User: How does a small helical binder grip a surface where greasy methionine and valine side chains sit among threonines, arginines and glutamates? Covering the nonpolar parts risks cutting polar groups off from water. The target is an AraC family transcriptional regulator from Bacteroides.

Target sequence: MGHNIFLLDISHLTEMDMVSFIKGEIVLSDNMEIPFSEPLEQLPQNDFPVQAGMSMVLFCLQGELHVRISLKEYTLRPDMFCVIITGMIFEVLSISNDFRGFMIATRTNFMPVTEKTTQVMSFYKCLQSRHCFVLEEKEVMAFVGVYHSIKATLQELDHPYRIPMLQSYVQILYYRMLPIVLKEEESRSKYSHTRQEEIFQRFIGEVEKHYRKERSVKFYADLLCISPKYLSTVIYKISQQLAGEWIDAYVILEAKTLLKSGRLTIQQISEQLNFSNQSFFGKFFKRCAGMSPKEYINS

Starting minibinder: MKKEVREFLDYHDRAADEFFANPDSTEEDAIKILDYLRARIRYLEANYDLTSDEKFFMHHAVRMLVRRFVREFS

Here is the predicted structure of the unmutated complex.
């Protein structure tokens, strides 16, 4: 049986204690005034990585936060921030007892589409290799100022423009980060990947390329030039999730998208995702989503 | 789902399929596709009362396509 929580969705964060949020939109978890660990310790510090289902910015004011993002380890120290976007694999390794900082998480499409396409592509390209960045003093003041505005706006429960204001502040935060992220400075992780960690990262990369057509662990094992048994062992050891469960996570998201689009019949979706027949697709979908494809369309 | 959102998703699928099926596709071709899709999102969000699902599906489609293009040209 697969685990139901290896994809970290924004709704999981709203279940944390001592967070400010608008359900399904934005979550703020912070400890900027007095050291405390409880809200930030509720971020996954488990023995296995998870996939981000949202965008997330972490900032450290005091102490240290140790994270692994896309198999690269970082120590988030004072005046540093980290960026995690939807689809990245991450793991919280440790949090110091004196940690002070904040986490802001938003649904993937929270900000309006306003920047140039080349800028977006450059941002994503830079984030392939580097995820944590150092702020200069002026930048820290500006960054923290935006955090205060977000927090204050989240506390104004009856403001009629609360969501548009938050969207604007998050967009300002993005533009504060953008020139720092876009700097063409070589990032050298001190982390040396073990062979097993390299296999895991390659596996996830190949799944992202092929999930629409290929669901078998054997296919991916063949691509990585290892046995299916060895691949299964490595993926489980590293992630505490079955290799098939990782593949299923990608397939179920695509299936949900196709079902809600209204463009294809359930039979056509089954064929497009390379299921042997509609019955197998239906069983797959119910297992992963908790309801039938027909029920999902109507929900 | 609104017809205009369905047409957006249909175009996205066709443009992506044609791009990746063509070995001569360039990064400039990818940028043009994304420019169009992102402009359509702005237009549709400004001129229609879209549901949360409709917004999600359009943005998700574009985000996944950006990731595919970045991988192609990295």
């Amino acid at each position: 049986m697969g685990h139901n929580i290896f994809l970290l969705d924004i709704s999981h964060l709203t279940e944390m204690d001592m967070v400010s949020f608008i359900k399904g939109e934005i979550v703020l978890s912070d400890n900027m005034e007095i050291p405390f660990s409880e809200p930030l310790e509720q971020l996954p510090q488990n023995d296995f990585p998870v996939q981000a289902g949202m965008s997330m910015v972490l900032f450290c004011l005091q102490g240290e936060l140790h994270v692994r993002i896309s198999l690269k380890e970082y120590t988030l120290r004072p005046d540093m921030f980290c960026v995690i976007i939807t689809g990245m694999i991450f793991e919280v390794l440790s949090i110091s007892n004196d940690f002070r900082g904040f986490m802001i998480a938003t649904r993937t499409n929270f900000m309006p589409v306003t920047e140039k396409t080349t800028q977006v592509m450059s941002f994503y390209k830079c984030l392939q290799s580097r995820h944590c960045f150092v702020l200069e003093e002026k930048e820290v003041m500006a960054f923290v100022g935006v955090y205060h505005s977000i927090k204050a706006t989240l506390q104004e429960l009856d403001h009629p423009y609360r969501i548009p204001m938050l969207q604007s502040y998050v967009q300002i935060l993005y533009y504060r980060m953008l020139p720092i992220v876009l700097k063409e400075e070589e990032s050298r992780s001190k982390y040396s990947h073990t062979r097993q960690e390299e296999i895991f990262q390659r596996f996830i990369g190949e799944v992202e390329k092929h999930y629409r057509k290929e669901r078998s662990v054997k296919f991916y094992a063949d691509l990585l030039c290892i046995s299916p048994k060895y691949l299964s062992t490595v993926i489980y050891k590293i992630s505490q999730q079955l290799a098939g469960e990782w593949i299923d996570a990608y397939v179920i998201l695509e299936a949900k998208t196709l079902l809600k689009s209204g463009r294809l019949t359930i039979q056509q979706i089954s064929e497009q995702l390379n299921f042997s027949n509609q019955s197998f697709f239906g069983k797959f979908f119910k297992r992963c989503a908790g309801m039938s494809p027909k029920e999902y369309i109507n929900s | 789902m609104k017809k205009e959102v369905r047409e957006f998703l249909d175009y996205h699928d066709r443009a992506a399929d044609e791009f990746f099926a063509n070995p001569d596709s360039t990064e400039e071709d990818a940028i043009k596709i994304l420019d169009y899709l992102r402009a359509r999102i702005r237009y549709l969000e400004a001129n229609y009362d879209l549901t949360s699902d409709e917004k999600f599906f359009m943005h998700h489609a574009v985000r996944m396509l950006v990731r595919r293009f970045v991988r192609e040209f990295s």

Model: It has to fit the nonpolar patches while giving partners to the polar groups it buries. All the structures and binding effects discussed here are computed predictions, with no laboratory measurement behind them.

User: If we make H59Y in the binder's third helix, do we lose affinity?

Model: The starting design has no reliable placement on the target, so H59 has no assignable partners. Predicted affinity is about the same after the swap. The tyrosine candidate's placement is uncertain too, and we stay with the start.

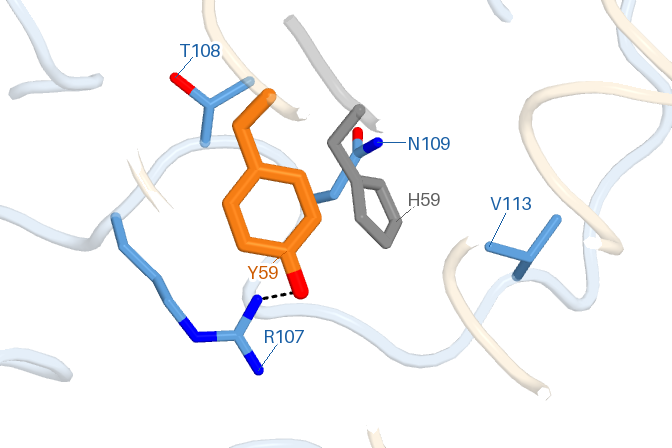
H59Y, with the old side chain gray, the new one orange, and target R107, T108, N109 and V113 blue. These views use one predicted model apiece and draw its polar contacts as dashes; the text counts only contacts that most of the models share.

User: Does D13Q in helix 1, with D35N in helix 2, weaken or strengthen binding?

Model: It weakens predicted binding. Both swaps replace a negative charge with a neutral amide, but neither design docks convincingly, so contacts cannot explain the drop.

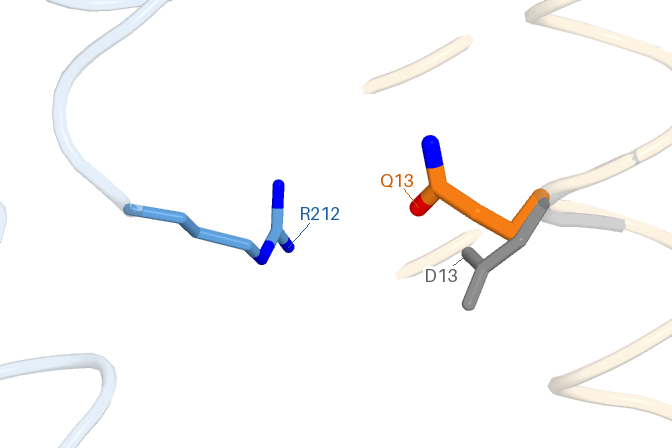
D13Q and target R212, with the old binder laid onto the new pose.

User: Is R38F, in helix 2, a tighter or a looser binder than the start?

Model: Far tighter, by prediction, and the binder now takes a definite position. Its F38 rests against target V113 and V120. A rigid, nonpolar ring probably suits those valines better than arginine, whose charge is costly to bury. This becomes the best design so far, and F38 carries forward.

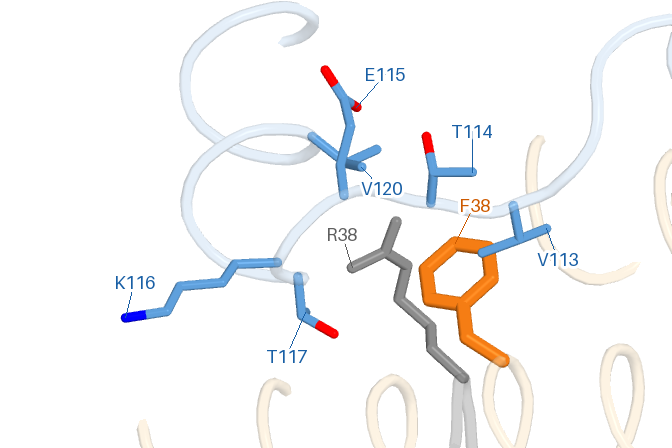
R38F among target V113, T114, T117 and V120.

User: Binder S74, at the chain's end, hydrogen-bonds to target Q128. Does S74R cost us affinity?

Model: Yes, predicted affinity falls sharply. The arginine finds no lasting partner, although binder R67 gains a hydrogen bond to the backbone of target T86. Serine's short reach may be what places its polar group at Q128, and we keep it.

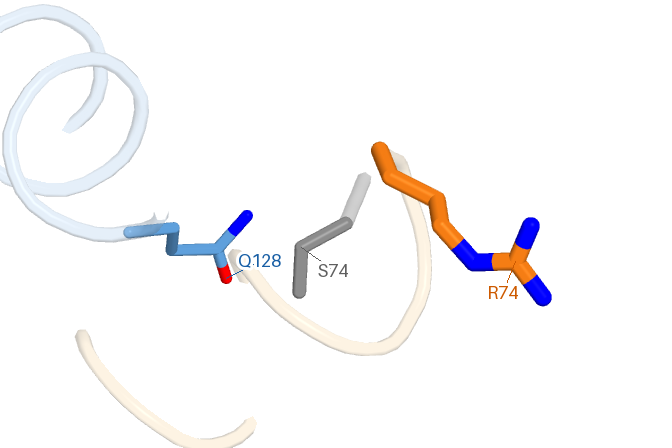
S74R beside target Q128.

User: In helix 3, binder F56 lies against target R107 and T108, and binder H59 against target T108 and N109. Do F56R and H59Y together weaken or strengthen binding?

Model: They greatly weaken modelled binding, and the docking becomes uncertain. An arginine near target R107 could be repelled. H59Y changes little on its own, but that is in a design lacking F38, so either swap may be responsible.

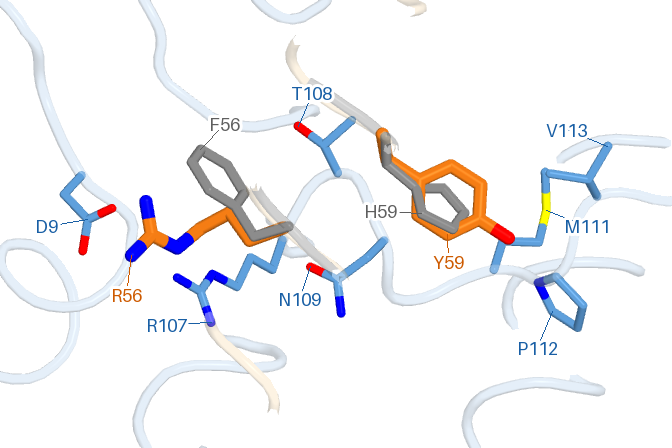
F56R and H59Y laid onto the earlier pose, near target R107, T108 and N109.

User: Binder L34 in helix 2 touches target T117 and M121, while binder S52 in helix 3 hydrogen-bonds to target E25 and R107. Is the L34R, S52A candidate tighter or looser than the best design so far?

Model: Much looser in the prediction, with no dependable binding position. Arginine brings charge to a nonpolar contact, and alanine lacks serine's hydroxyl. Either could account for the loss.

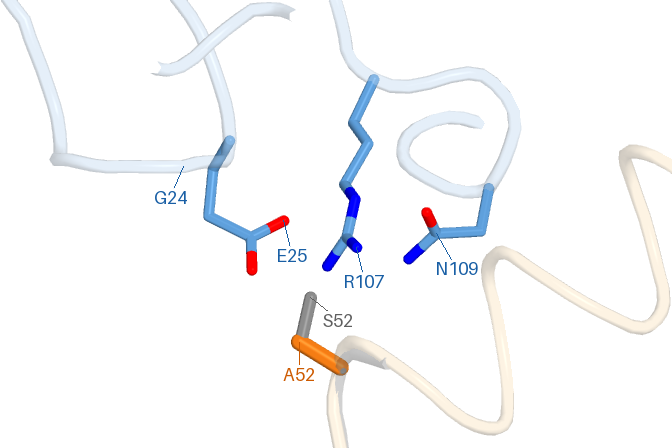
S52A laid onto the earlier pose, near target E25, R107 and N109.

User: Binder I31 in helix 2 sits against target T117 and T118, and binder F56 against target R107 and T108. If we make I31N and F56W, do we lose affinity?

Model: Yes, a great deal of computed affinity, along with any clear placement. Asparagine gives up a hydrophobic contact, and tryptophan may be too bulky for its site, but their effects cannot be separated.

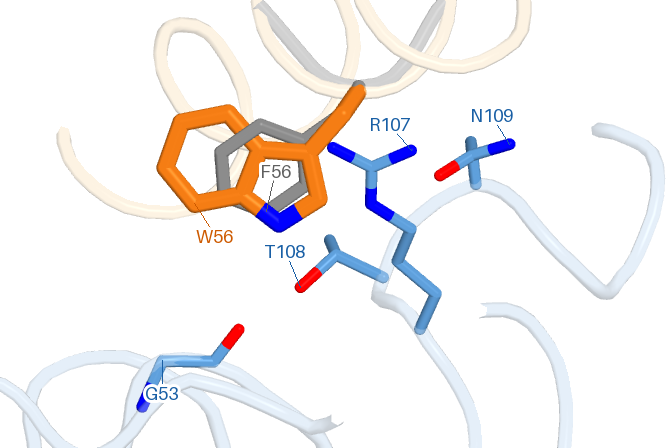
F56W laid onto the earlier pose, near target G53, R107, T108 and N109.

User: Binder E27 in helix 2 only grazes target M121. Does E27L, paired with I31V at the contact with target T117 and T118, weaken or strengthen binding?

Model: It is predicted to weaken binding severely, leaving the complex ill-defined. Valine is one carbon smaller than isoleucine and may fall short of the threonines, while leucine at 27 may put a greasy group where a charge is better accommodated.

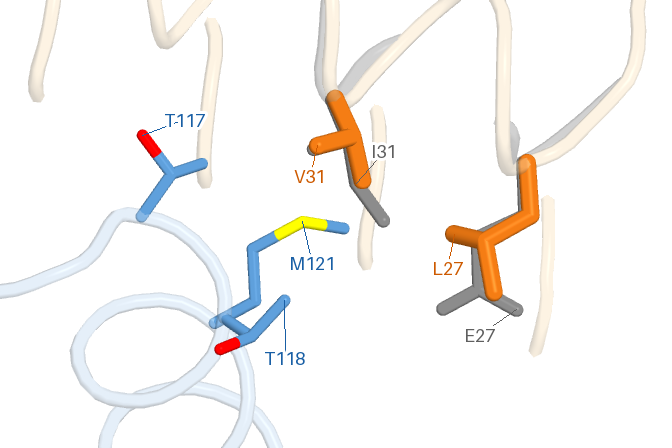
E27L and I31V laid onto the earlier pose, with target T117, T118 and M121.

User: Binder F38 meets target V113 and V120, and binder F56 meets target R107 and T108. Is a candidate with F38Y and F56E tighter or looser?

Model: Far looser, as modelled, and it has no trustworthy orientation. Tyrosine's hydroxyl may be buried unpaired among the valines. Glutamate could in principle pair with target R107, but it sacrifices the ring's broad surface. Neither swap is isolated here.

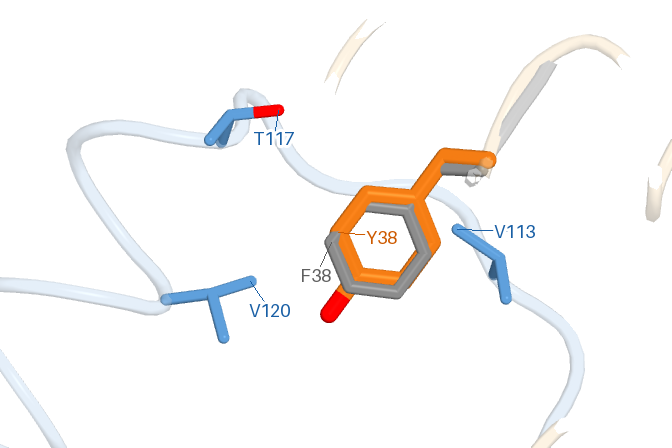
F38Y laid onto the earlier pose, among target V113, T117 and V120.

User: Binder R42 in helix 2 leans on target V113. If we make R42V, do we lose affinity?

Model: Yes, expected affinity drops steeply. Valine still touches V113, and helix 1 gains contacts with target S261, G262 and R263. However, binder S52 loses its hydrogen bonds to target E25 and R107, and binder D53 loses its salt bridge to that arginine. The shorter side chain may let the binder shift away from these polar partners.

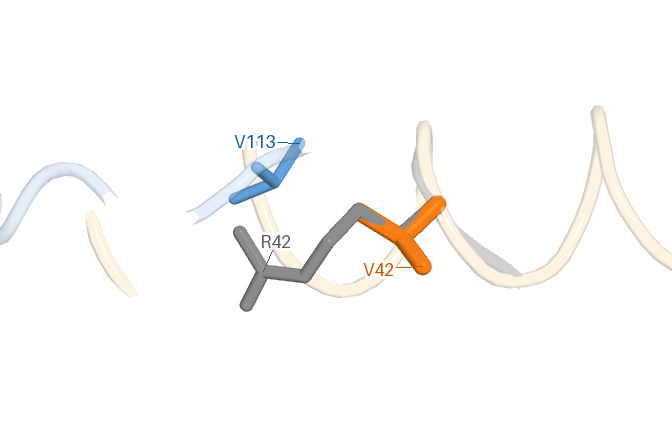
R42V and target V113, with the old binder laid onto the new pose.

User: Does I31L alone, where isoleucine contacts target T117 and T118, weaken or strengthen binding?

Model: It weakens predicted binding considerably. Leucine keeps both threonines and also reaches target M121, which gains contact with binder F69 and loses it with binder V66. These changes don't readily explain so large a loss, though isoleucine's particular branching may matter.

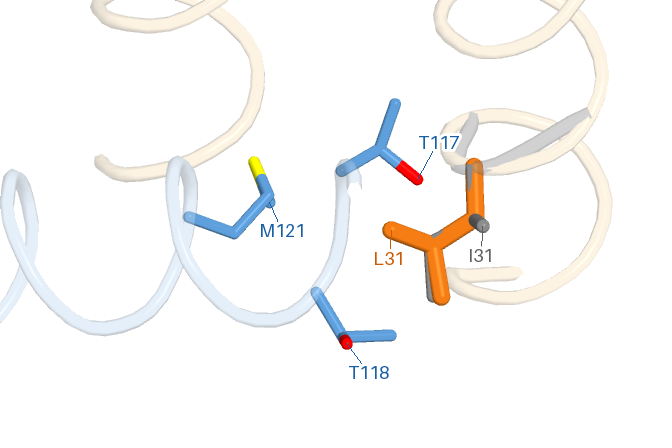
I31L with target T117, T118 and M121, the old binder laid onto the new pose.

User: Binder D35 hydrogen-bonds to target T117, and binder F56 covers target R107 and T108. Relative to the best design so far, is D35H with F56L tighter or looser?

Model: Much looser by computation, with no settled arrangement. Histidine may fail to reproduce aspartate's hydrogen bond, and leucine has no flat face to offer an arginine. Either or both could contribute.

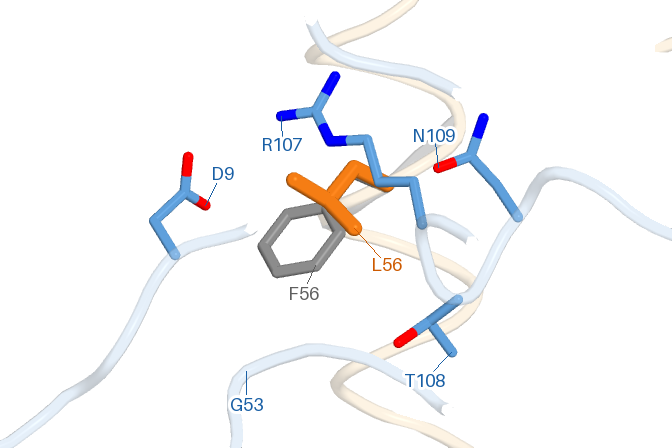
F56L laid onto the earlier pose, near target R107, T108 and N109.

User: Binder I41 in helix 2 also touches target V113. Do we lose affinity with I41L?

Model: Yes, the predicted loss is large. Leucine makes no consistent target contact. Binder S52 loses its bond to target E25, and binder D53 its bridge to target R107, while the backbone of binder L9 gains a hydrogen bond to target R263. Moving one methyl branch seems enough to alter how the binder sits.

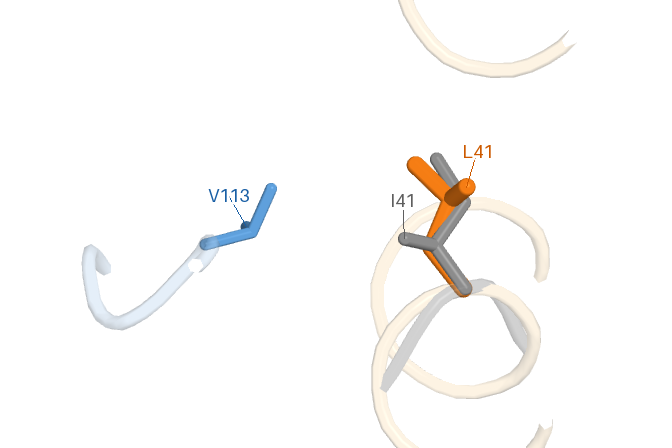
I41L and target V113, with the old binder laid onto the new pose.

User: In helix 3, binder F56 contacts target R107 and T108, and binder R63 contacts target T108 and Y124. Do F56Y and R63E weaken or strengthen binding?

Model: They strengthen predicted binding. Binder Y56 stays against target R107, and binder E63 nestles against target N109 and Y124, hydrogen-bonding to both. Binder F38 now reaches target M111, and binder R6 and R67 bond to the backbones of target R263 and T86, respectively. Binder K55 and H59 let go of target N109.

A carboxylate plausibly suits this spot because it can accept hydrogen bonds from both an amide and a phenol, but neither swap can take sole credit. Both carry forward with F38 in the best design so far.

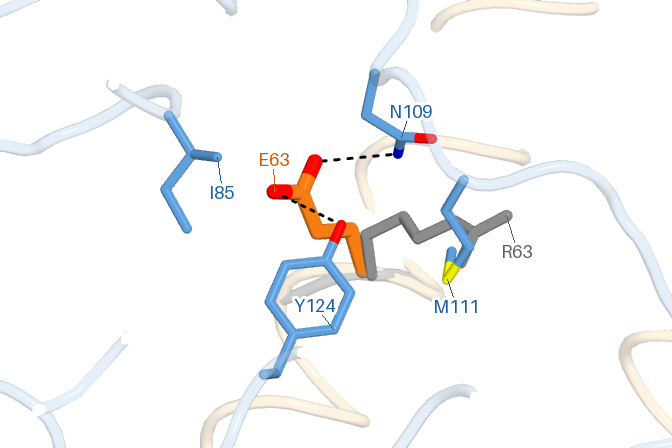
R63E among target I85, N109, M111 and Y124, with the old binder laid onto the new pose.

User: Binder D10 in helix 1 forms a salt bridge with target R263, and binder S52 bonds to target E25 and R107. Is the D10Q, S52Y candidate tighter or looser?

Model: Far looser, the prediction says. Glutamine merely brushes R263, and tyrosine lies against R107 without serine's hydrogen bonds. Binder R6 also loses its hold on target R263. Giving up polar pairings at two separate sites is the likely cost.

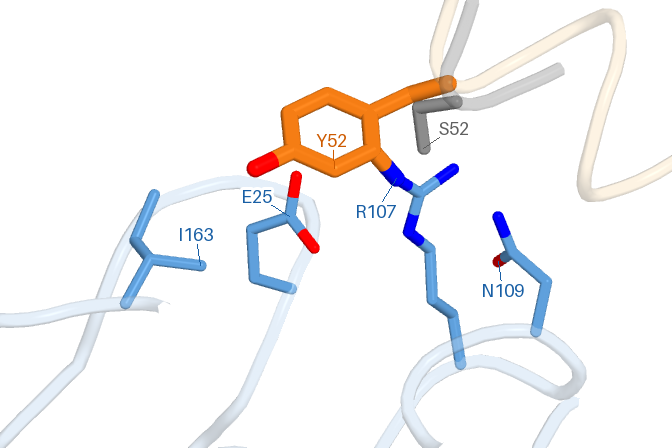
S52Y with target E25, R107, N109 and I163.

User: In helix 3, binder D53 bridges to target R107, while binder R68 presses against the like-charged target R212. If we make D53S and R68H, do we lose affinity?

Model: Yes, modelled affinity falls a long way. Histidine hydrogen-bonds to the backbone of target E208, but serine has no stable partner, and binder R6 releases target R263. Any relief from repulsion is apparently outweighed, perhaps by the missing salt bridge.

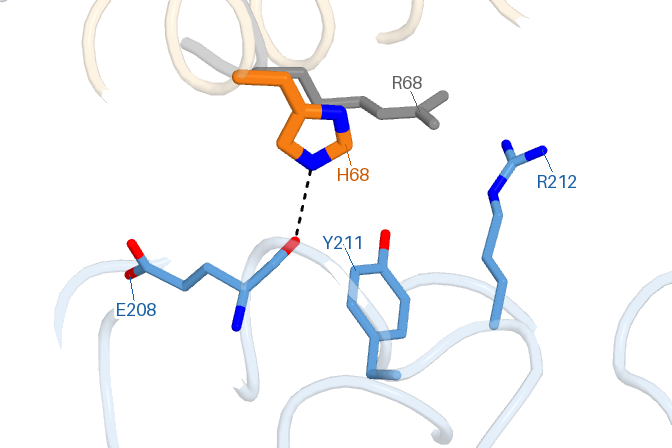
R68H with target E208, Y211 and R212.

User: Also in helix 3, binder R67 lies along target I85 and Y124 and bonds to the target's T86 backbone, while binder F69 just skims target M121. Do R67E and F69Y weaken or strengthen binding?

Model: They greatly weaken expected binding. Tyrosine settles against M121, and glutamate still touches Y124, but it lacks the backbone bond and sits near target E208. That lost bond and the like charges are plausible causes, though F69Y may contribute. Neither swap is kept.

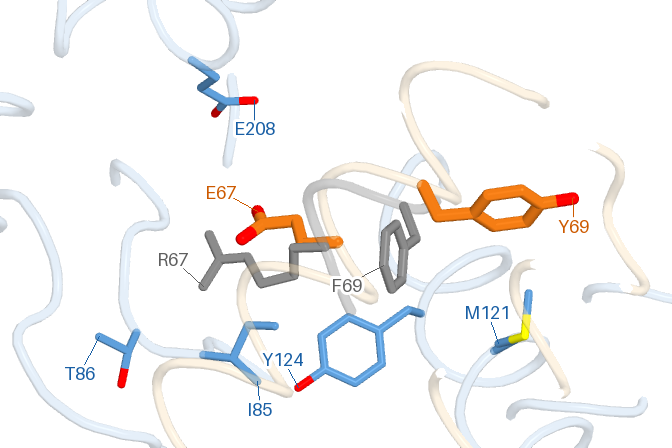
R67E and F69Y with target I85, T86, M121, Y124 and E208.

User: Which design comes out best overall?

Model: The one carrying R38F, F56Y and R63E. It is predicted to bind far better than the start, with a confidently modelled interface.

Final sequence: MKKEVREFLDYHDRAADEFFANPDSTEEDAIKILDYLFARIRYLEANYDLTSDEKYFMHHAVEMLVRRFVREFS

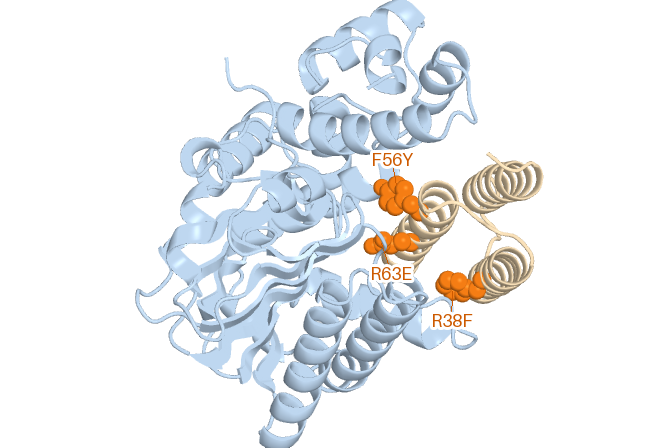
The whole final complex, with the target pale blue, the binder pale orange, and side chains that differ from the start as orange spheres.

User: What does this target want from a binder?

Model: On helix 2, the predictions favor phenylalanine at binder position 38, against target M111, V113, T117 and V120. Single swaps also support isoleucine at 31 and 41, a long arginine at 42, and a small serine at the chain's end, 74, facing target Q128.

Evidence for the polar surroundings comes mostly from paired swaps and is less certain. Around target R107, the predictions favor a small hydroxyl at binder 52, an acid at 53 and a phenylalanine or tyrosine ring at 56. They also favor glutamate at 63 for target N109 and Y124, arginine at 67 for the target's T86 backbone, and aspartate at 10 for target R263. Binder L34 and D35 supply a nonpolar contact and a hydrogen bond at target T117.

They argue against arginine at 38, removing salt-bridge partners, and introducing like charges near target R107 or E208. Even conservative swaps need care, since leucine in place of either interface isoleucine sharply lowers predicted affinity.